# Editing a minibinder against UPF0235 protein DGWBC_1229

The target is UPF0235 protein DGWBC_1229 from Dehalococcoidia.

Target sequence: MDRTIIAIRIQPGSAQTIVAGRYGDAIKIKVSAAPERGKANAALIAFLSQQLGVSKDAIDILRGHTSRNKTIAIEGVEEAEVIKRLLRED

Starting binder sequence: SNLEREIRRLRRRIRFLRRELGRASFIIDRLERREDDGRARRLLRRVDAIYDRLYDAYERAAARLEAVEAEAAQ

All structures and binding outcomes here are computational estimates, and none has been measured.

## Mutant 1: E32L

Q: What does E32L, in the binder's first helix, do to the starting design?

A: It is computed to be strongly unfavorable. Binder E32 forms salt bridges with target K28 and K30, which leucine cannot do. The mutant has no reliable predicted placement, plausibly because this charge pairing is gone.

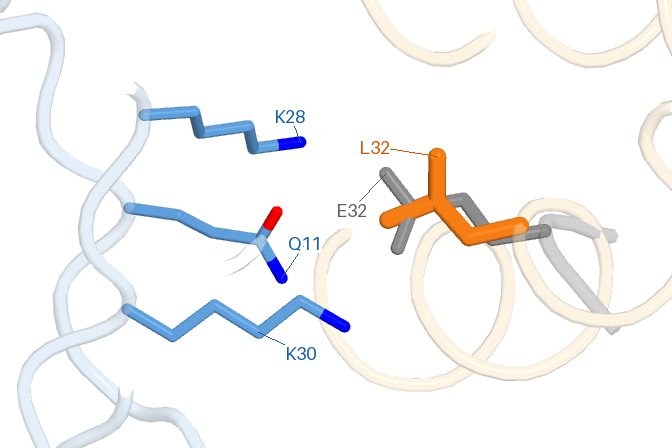
E32L overlaid on the earlier pose, with the old side chain gray, the new one orange and target Q11, K28 and K30 blue. In every panel, a dashed line is a polar contact in that particular model; the text goes by what most predictions agree on, which may be fewer bonds.

## Mutant 2: R18S and E59M

Q: How does the binder fare with R18S in its first helix and E59M in its second?

A: The pair is computed to be favorable, and both edits carry forward. Binder R18 lay against target P35 and E36, pairing with the latter's charge, whereas S18 makes no lasting contact. M59 gives up a salt bridge to target R37 but stays against T66. Target P35 loses binder L21 and gains Y55. The lost salt bridges seem dispensable, though neither edit can be credited alone.

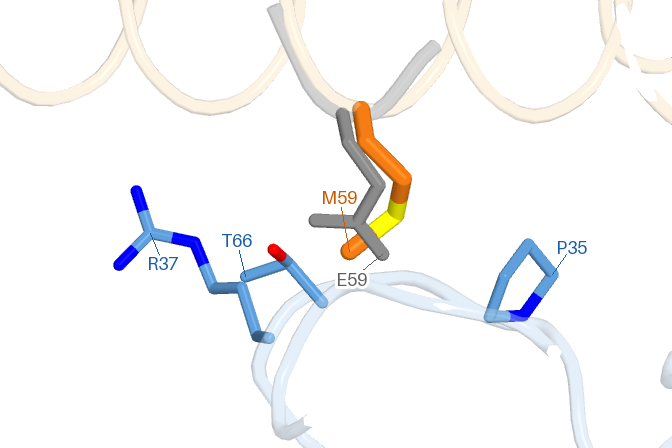
E59M with target P35, R37 and T66.

## Mutant 3: Y51R

Q: What follows when Y51R replaces a ring in the binder's second helix with a positive side chain?

A: The result is computed to be highly unfavorable. Binder Y51 rests on target Q11, P12 and R68 and hydrogen-bonds to the P12 backbone. With arginine, no dependable complex emerges. Repulsion from target R68 is a likely cause.

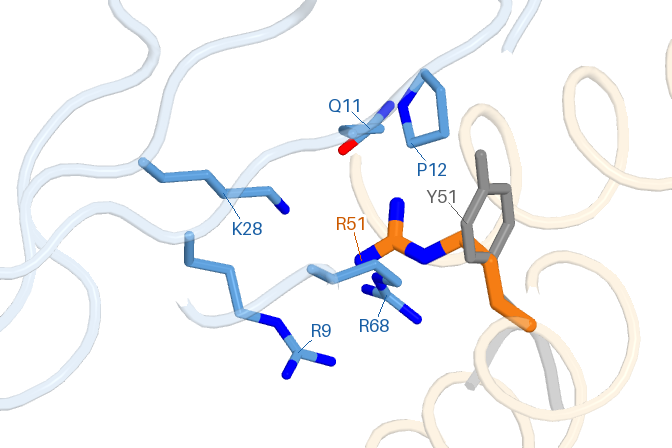
Y51R with target R9, Q11, P12, K28 and R68.

## Mutant 4: D52Q

Q: D52Q trades an acid in the binder's second helix for a neutral amide. What is the effect?

A: It is computed to be unfavorable. Salt bridges to target R9 and R68 give way to a hydrogen bond with R68, and binder D48 loses its bond to target Y23. New contacts with target S14, R37 and T66 apparently cannot make up for the missing negative charge.

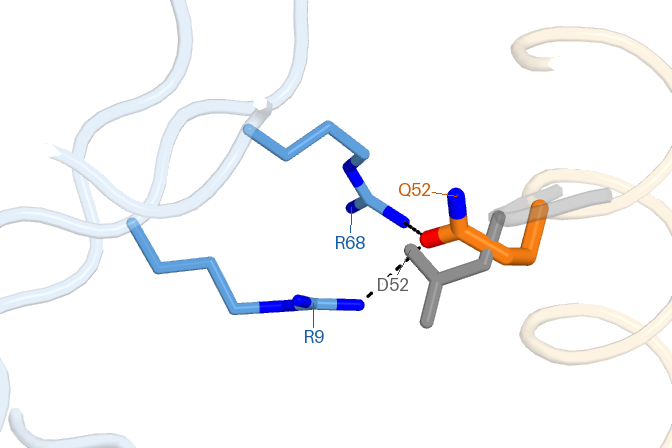
D52Q with target R9 and R68.

## Mutant 5: E32M and Y55Q

Q: How do E32M and Y55Q, one in each binder helix, compare with the best design so far?

A: Together they are computed to be very unfavorable, and the binder's position becomes uncertain. Methionine lacks the charge that paired with target K28 and K30, and glutamine lacks the ring that covered target P12, P35, S67 and R68. Either loss, or both, could be responsible.

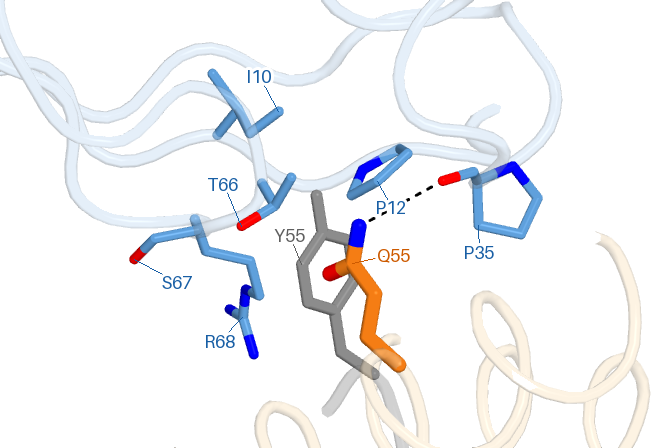
Y55Q with target I10, P12, P35, T66, S67 and R68.

## Mutant 6: Y51Q

Q: What happens when Y51Q puts a neutral amide in the binder's second helix?

A: This edit is computed to be favorable and is kept. Q51 preserves the hydrogen bond to the target's P12 backbone and the packing against P12 and R68. It leaves target Q11 but adds a hydrogen bond to R68. The backbones of binder S25 and D48 now bond to target Q11 and R68 respectively, although binder Y55 leaves target P35. A slimmer polar side chain may let the helices settle more snugly.

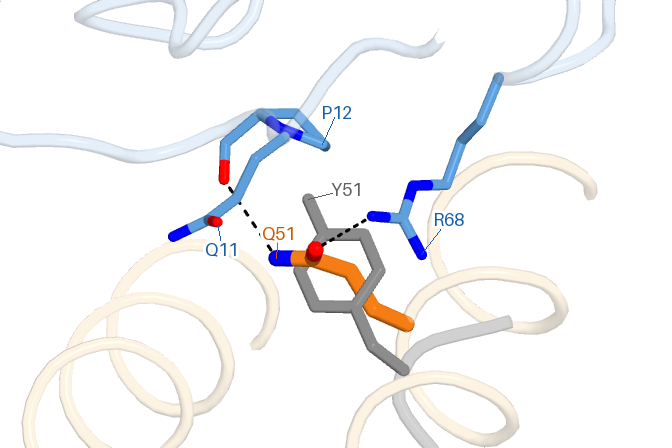
Y51Q with target Q11, P12 and R68.

## Mutant 7: E66R

Q: E66R reverses a charge late in the binder's second helix. How does it fare?

A: The reversal is computed to be roughly neutral and is not kept. In the best design so far, E66 has no stable target partner, and R66 only grazes target R37. Binder S25 loses its packing on target G13. Position 66 is probably too peripheral for its charge to matter much.

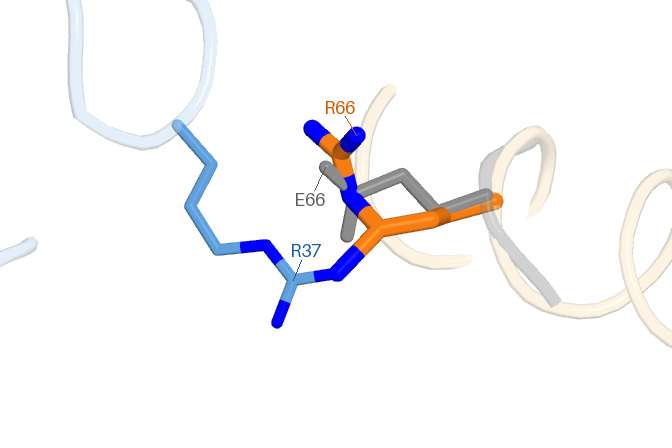
E66R with target R37, the old binder overlaid on the new pose.

## Mutant 8: S25K

Q: What does S25K, a longer and charged side chain in the binder's first helix, bring?

A: A change computed to be strongly unfavorable. Serine hydrogen-bonds to target Q11, while lysine lies against target G13 and S14 without that bonding. Binder I28 also leaves Q11, and binder Q51 loses its bond to the target's P12 backbone. Lysine may be too large to sit so near this loop.

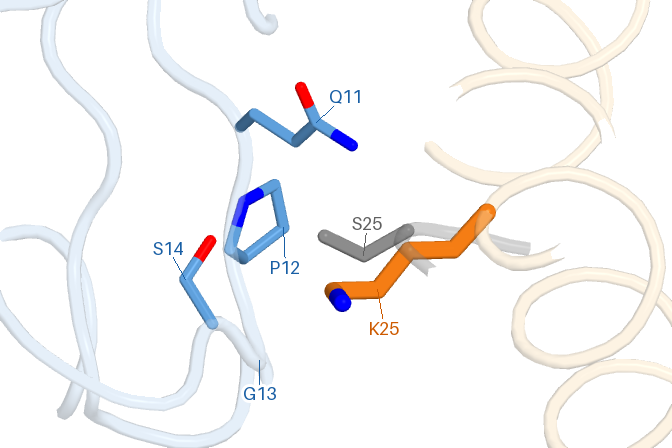
S25K with target Q11, P12, G13 and S14.

## Mutant 9: D29P and E32R

Q: What comes of combining D29P and E32R in the binder's first helix?

A: The combination is computed to be highly unfavorable. Binder D29 bonded to target Q11 and paired with K30, but proline only brushes Q11 and may distort the helix. R32 replaces salt bridges with a like charge near target K28. Binder S25 and I28 lose Q11 too, despite new contacts elsewhere. Removing both acids from the target's lysines is a plausible cause, with each edit's share unknown.

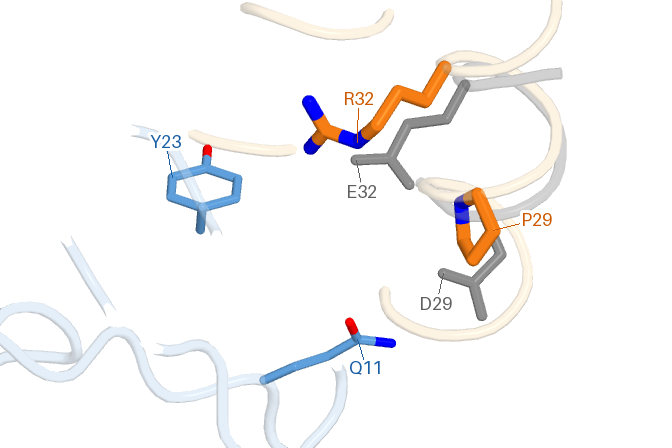
D29P and E32R with target Q11 and Y23, the old binder overlaid on the new pose.

## Mutant 10: I28D and D29E

Q: I28D adds an acid to the binder's first helix, and D29E lengthens its neighbor. What results?

A: These edits are computed to be unfavorable. D28 still touches target Q11 and gains a salt bridge to K28, while E29 keeps target K30 but drops the hydrogen bond to Q11. Binder Q51 loses its hold on target P12 and its hydrogen bond to R68. The added charge pairing seems not to repay these losses.

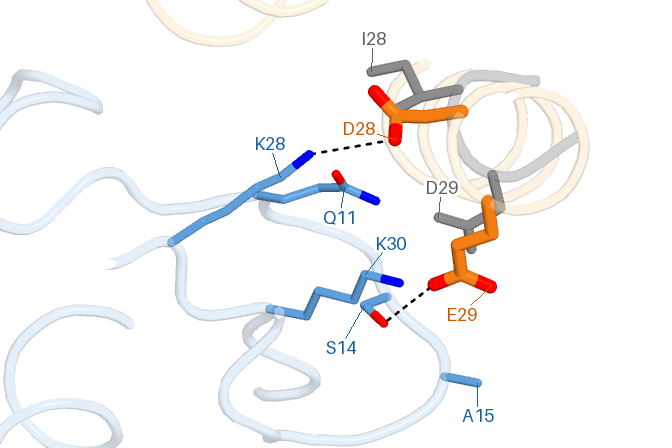
I28D and D29E with target Q11, S14, A15, K28 and K30.

## Mutant 11: L21I

Q: L21I moves a side-chain branch nearer the backbone of the binder's first helix. What is the outcome?

A: Isoleucine is computed to be favorable and joins the best design so far. Both residues rest on target P12, so the differences appear elsewhere. Binder S25 trades packing on target G13 for a hydrogen bond to the P12 backbone, and binder Y55 regains target P35. The new shape may seat these residues better.

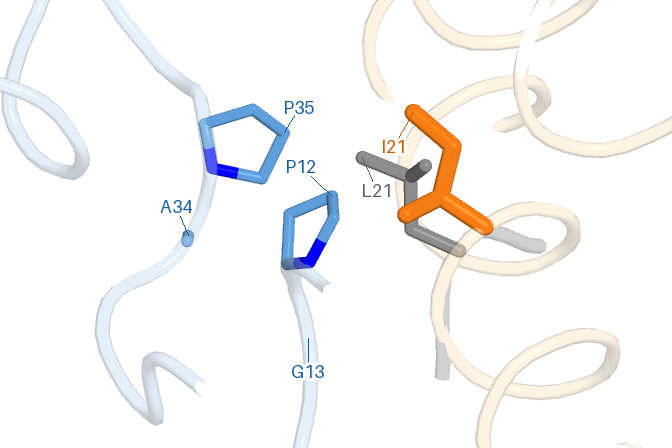
L21I with target P12, G13, A34 and P35.

## Mutant 12: S25T and E32D

Q: How does the binder respond to S25T and E32D, both in its first helix?

A: The response is computed to be unfavorable. T25 touches target Q11 and G13 and keeps the bond to the P12 backbone, but no longer hydrogen-bonds to Q11. The shorter D32 reaches target K28 but not K30. Binder Q51 also loses its bond to target P12. Exact size may matter at either edited position.

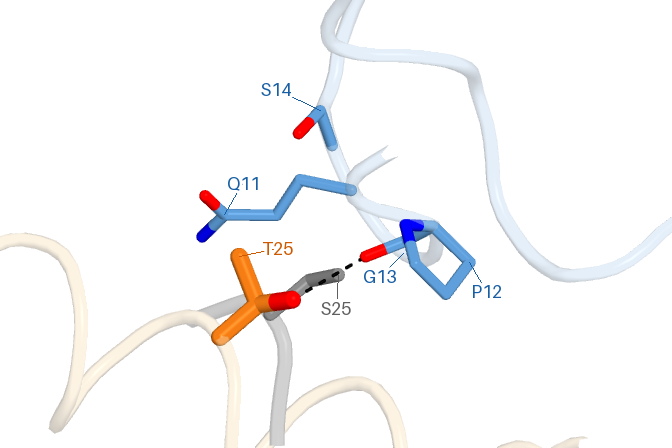
S25T with target Q11, P12, G13 and S14.

## Mutant 13: I21F

Q: What if I21F places an aromatic ring in the binder's first helix?

A: That is computed to be very unfavorable. F21 still meets target P12, but binder Q51 loses both its packing and its hydrogen bond there, and binder I28 comes away from target Q11. The larger ring probably props the surfaces apart.

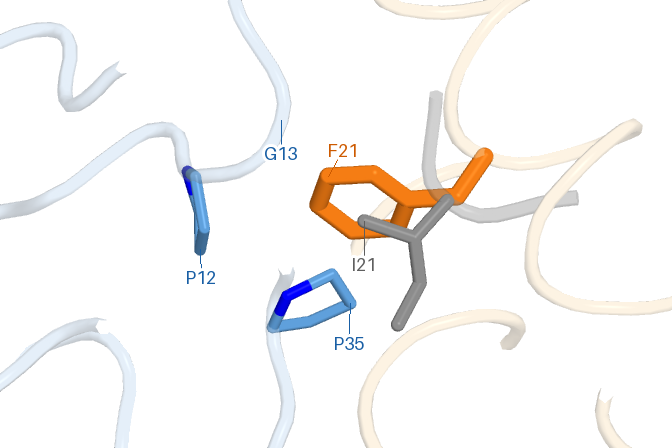
I21F with target P12, G13 and P35.

## Mutant 14: Q51R

Q: How does Q51R, in the binder's second helix, compare with the best design so far?

A: It is computed to be unfavorable by a wide margin. Glutamine packs against and hydrogen-bonds to target P12 and R68, whereas the mutant cannot be placed with confidence. Y51R behaved alike, which suggests that a long, positive side chain is poorly tolerated beside target R68.

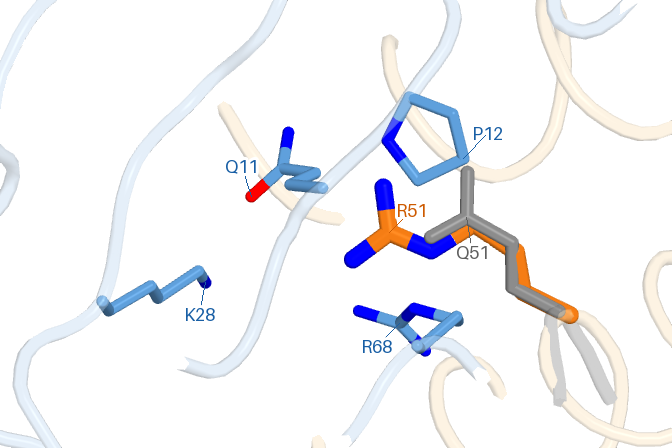
Q51R overlaid on the earlier pose, with target Q11, P12, K28 and R68.

## Mutant 15: S25Q and D48Q

Q: S25Q and D48Q put a glutamine in each binder helix. What do they do?

A: Their joint effect is computed to be strongly unfavorable, with no trustworthy bound arrangement. Binder S25 had bonded to target Q11 and P12. Binder D48 had formed salt bridges with target R9 and R68 and a hydrogen bond with Y23. Crowding at 25 and lost charge at 48 could both contribute.

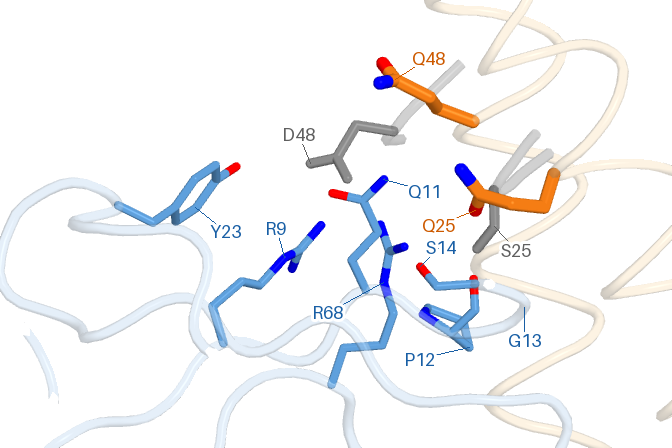
S25Q and D48Q with target R9, Q11, P12, G13, S14, Y23 and R68.

## Mutant 16: Q51E and M59H

Q: What is the effect of Q51E with M59H in the binder's second helix?

A: This mutant is computed to be unfavorable. E51 forms a salt bridge with target R68 but lets go of P12, while H59 stays on target T66. Binder I21 loses P12 as well, and binder S25 loses its bond to target Q11. The loosening around P12 may outweigh the new charge pair, though histidine could share the cost.

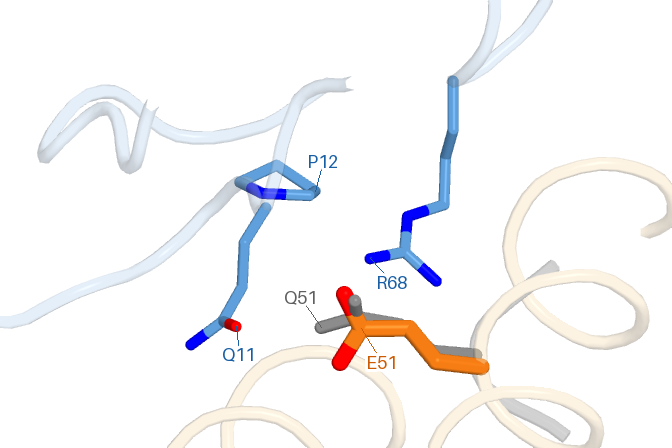
Q51E with target Q11, P12 and R68.

## Mutant 17: M59L

Q: M59L swaps one nonpolar side chain for another in the binder's second helix. How does it fare?

A: The swap is computed to be unfavorable. Leucine touches target T66 as methionine does. Binder Y55 loses T66, while binder E66 gains a salt bridge to target R37. These contacts do not clearly explain the result.

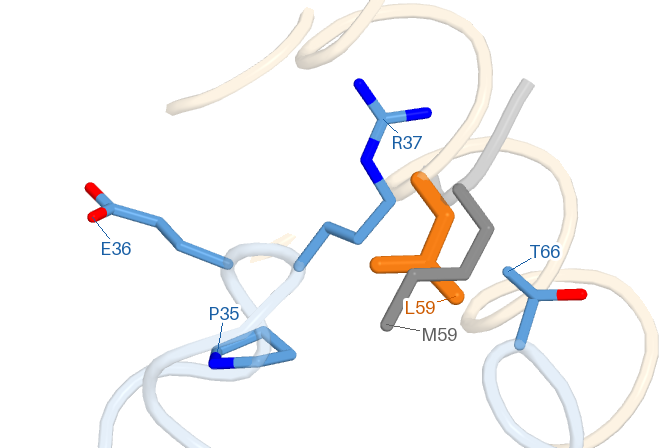
M59L with target P35, E36, R37 and T66.

## Mutant 18: I27R and D56A

Q: What follows from I27R in the binder's first helix and D56A in its second?

A: The pair is computed to make little difference and is not carried forward. Neither residue at 27 engages the target steadily, and alanine at 56 removes only a faint touch on target T66. Both positions appear to lie outside the main interface.

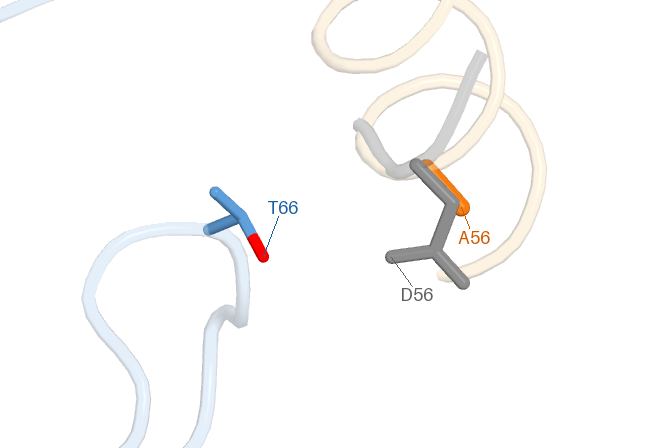
D56A with target T66.

## Mutant 19: D48A and Y58K

Q: How do D48A and Y58K, both in the binder's second helix, affect the design?

A: They are computed to be highly unfavorable, leaving no well-defined complex. Alanine removes the carboxylate that engaged target R9, Y23 and R68. Lysine replaces a tyrosine that lay on target P35 and E36 and bonded to the E36 backbone. The cost cannot be divided between the edits.

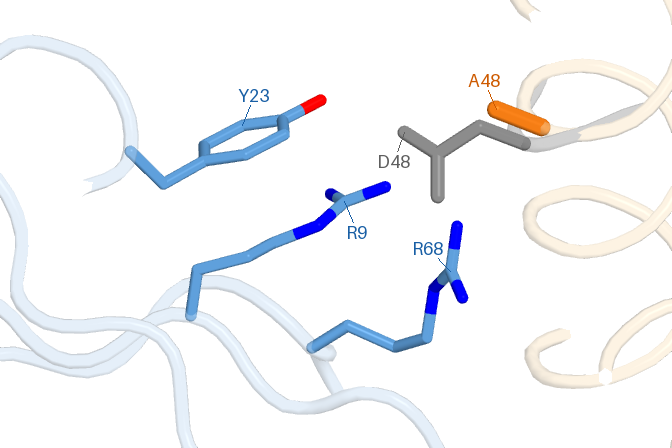
D48A with target R9, Y23 and R68.

## The design with R18S, L21I, Y51Q and E59M

The best design overall is mutant 11. It is computed to be far more favorable than the start, and its interface is predicted with confidence.

Final binder sequence: SNLEREIRRLRRRIRFLSREIGRASFIIDRLERREDDGRARRLLRRVDAIQDRLYDAYMRAAARLEAVEAEAAQ

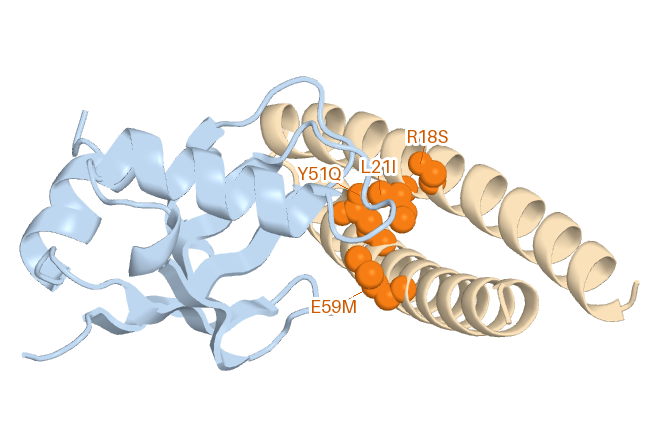
The whole final complex, with the target pale blue, the binder pale orange and the side chains changed from the start as orange spheres.

## What this target wants from a binder

The predictions favor a close fit around target Q11 and P12. On the binder, that means isoleucine at 21, a small hydrogen-bonding serine at 25, and a neutral glutamine at 51 that reaches both the target's P12 backbone and R68. Binder I28 adds packing against target Q11.

They also favor acids facing the target's basic residues: binder D29 and E32 toward the K28 and K30 patch, and binder D48 and D52 toward R9 and R68. Single edits support this at 32 and 52, while the evidence at 29 and 48 comes from paired edits. Binder Y55 and Y58, also changed only in pairs, supply broad ring surfaces around target P12, P35 and E36. Beside target T66, methionine at binder position 59 is preferred to leucine.

The predictions argue against phenylalanine at binder position 21, long side chains at 25, arginine at 51, and removing the central acids. They also favor preserving the fit around target Q11 and P12 over adding a salt bridge that disturbs it.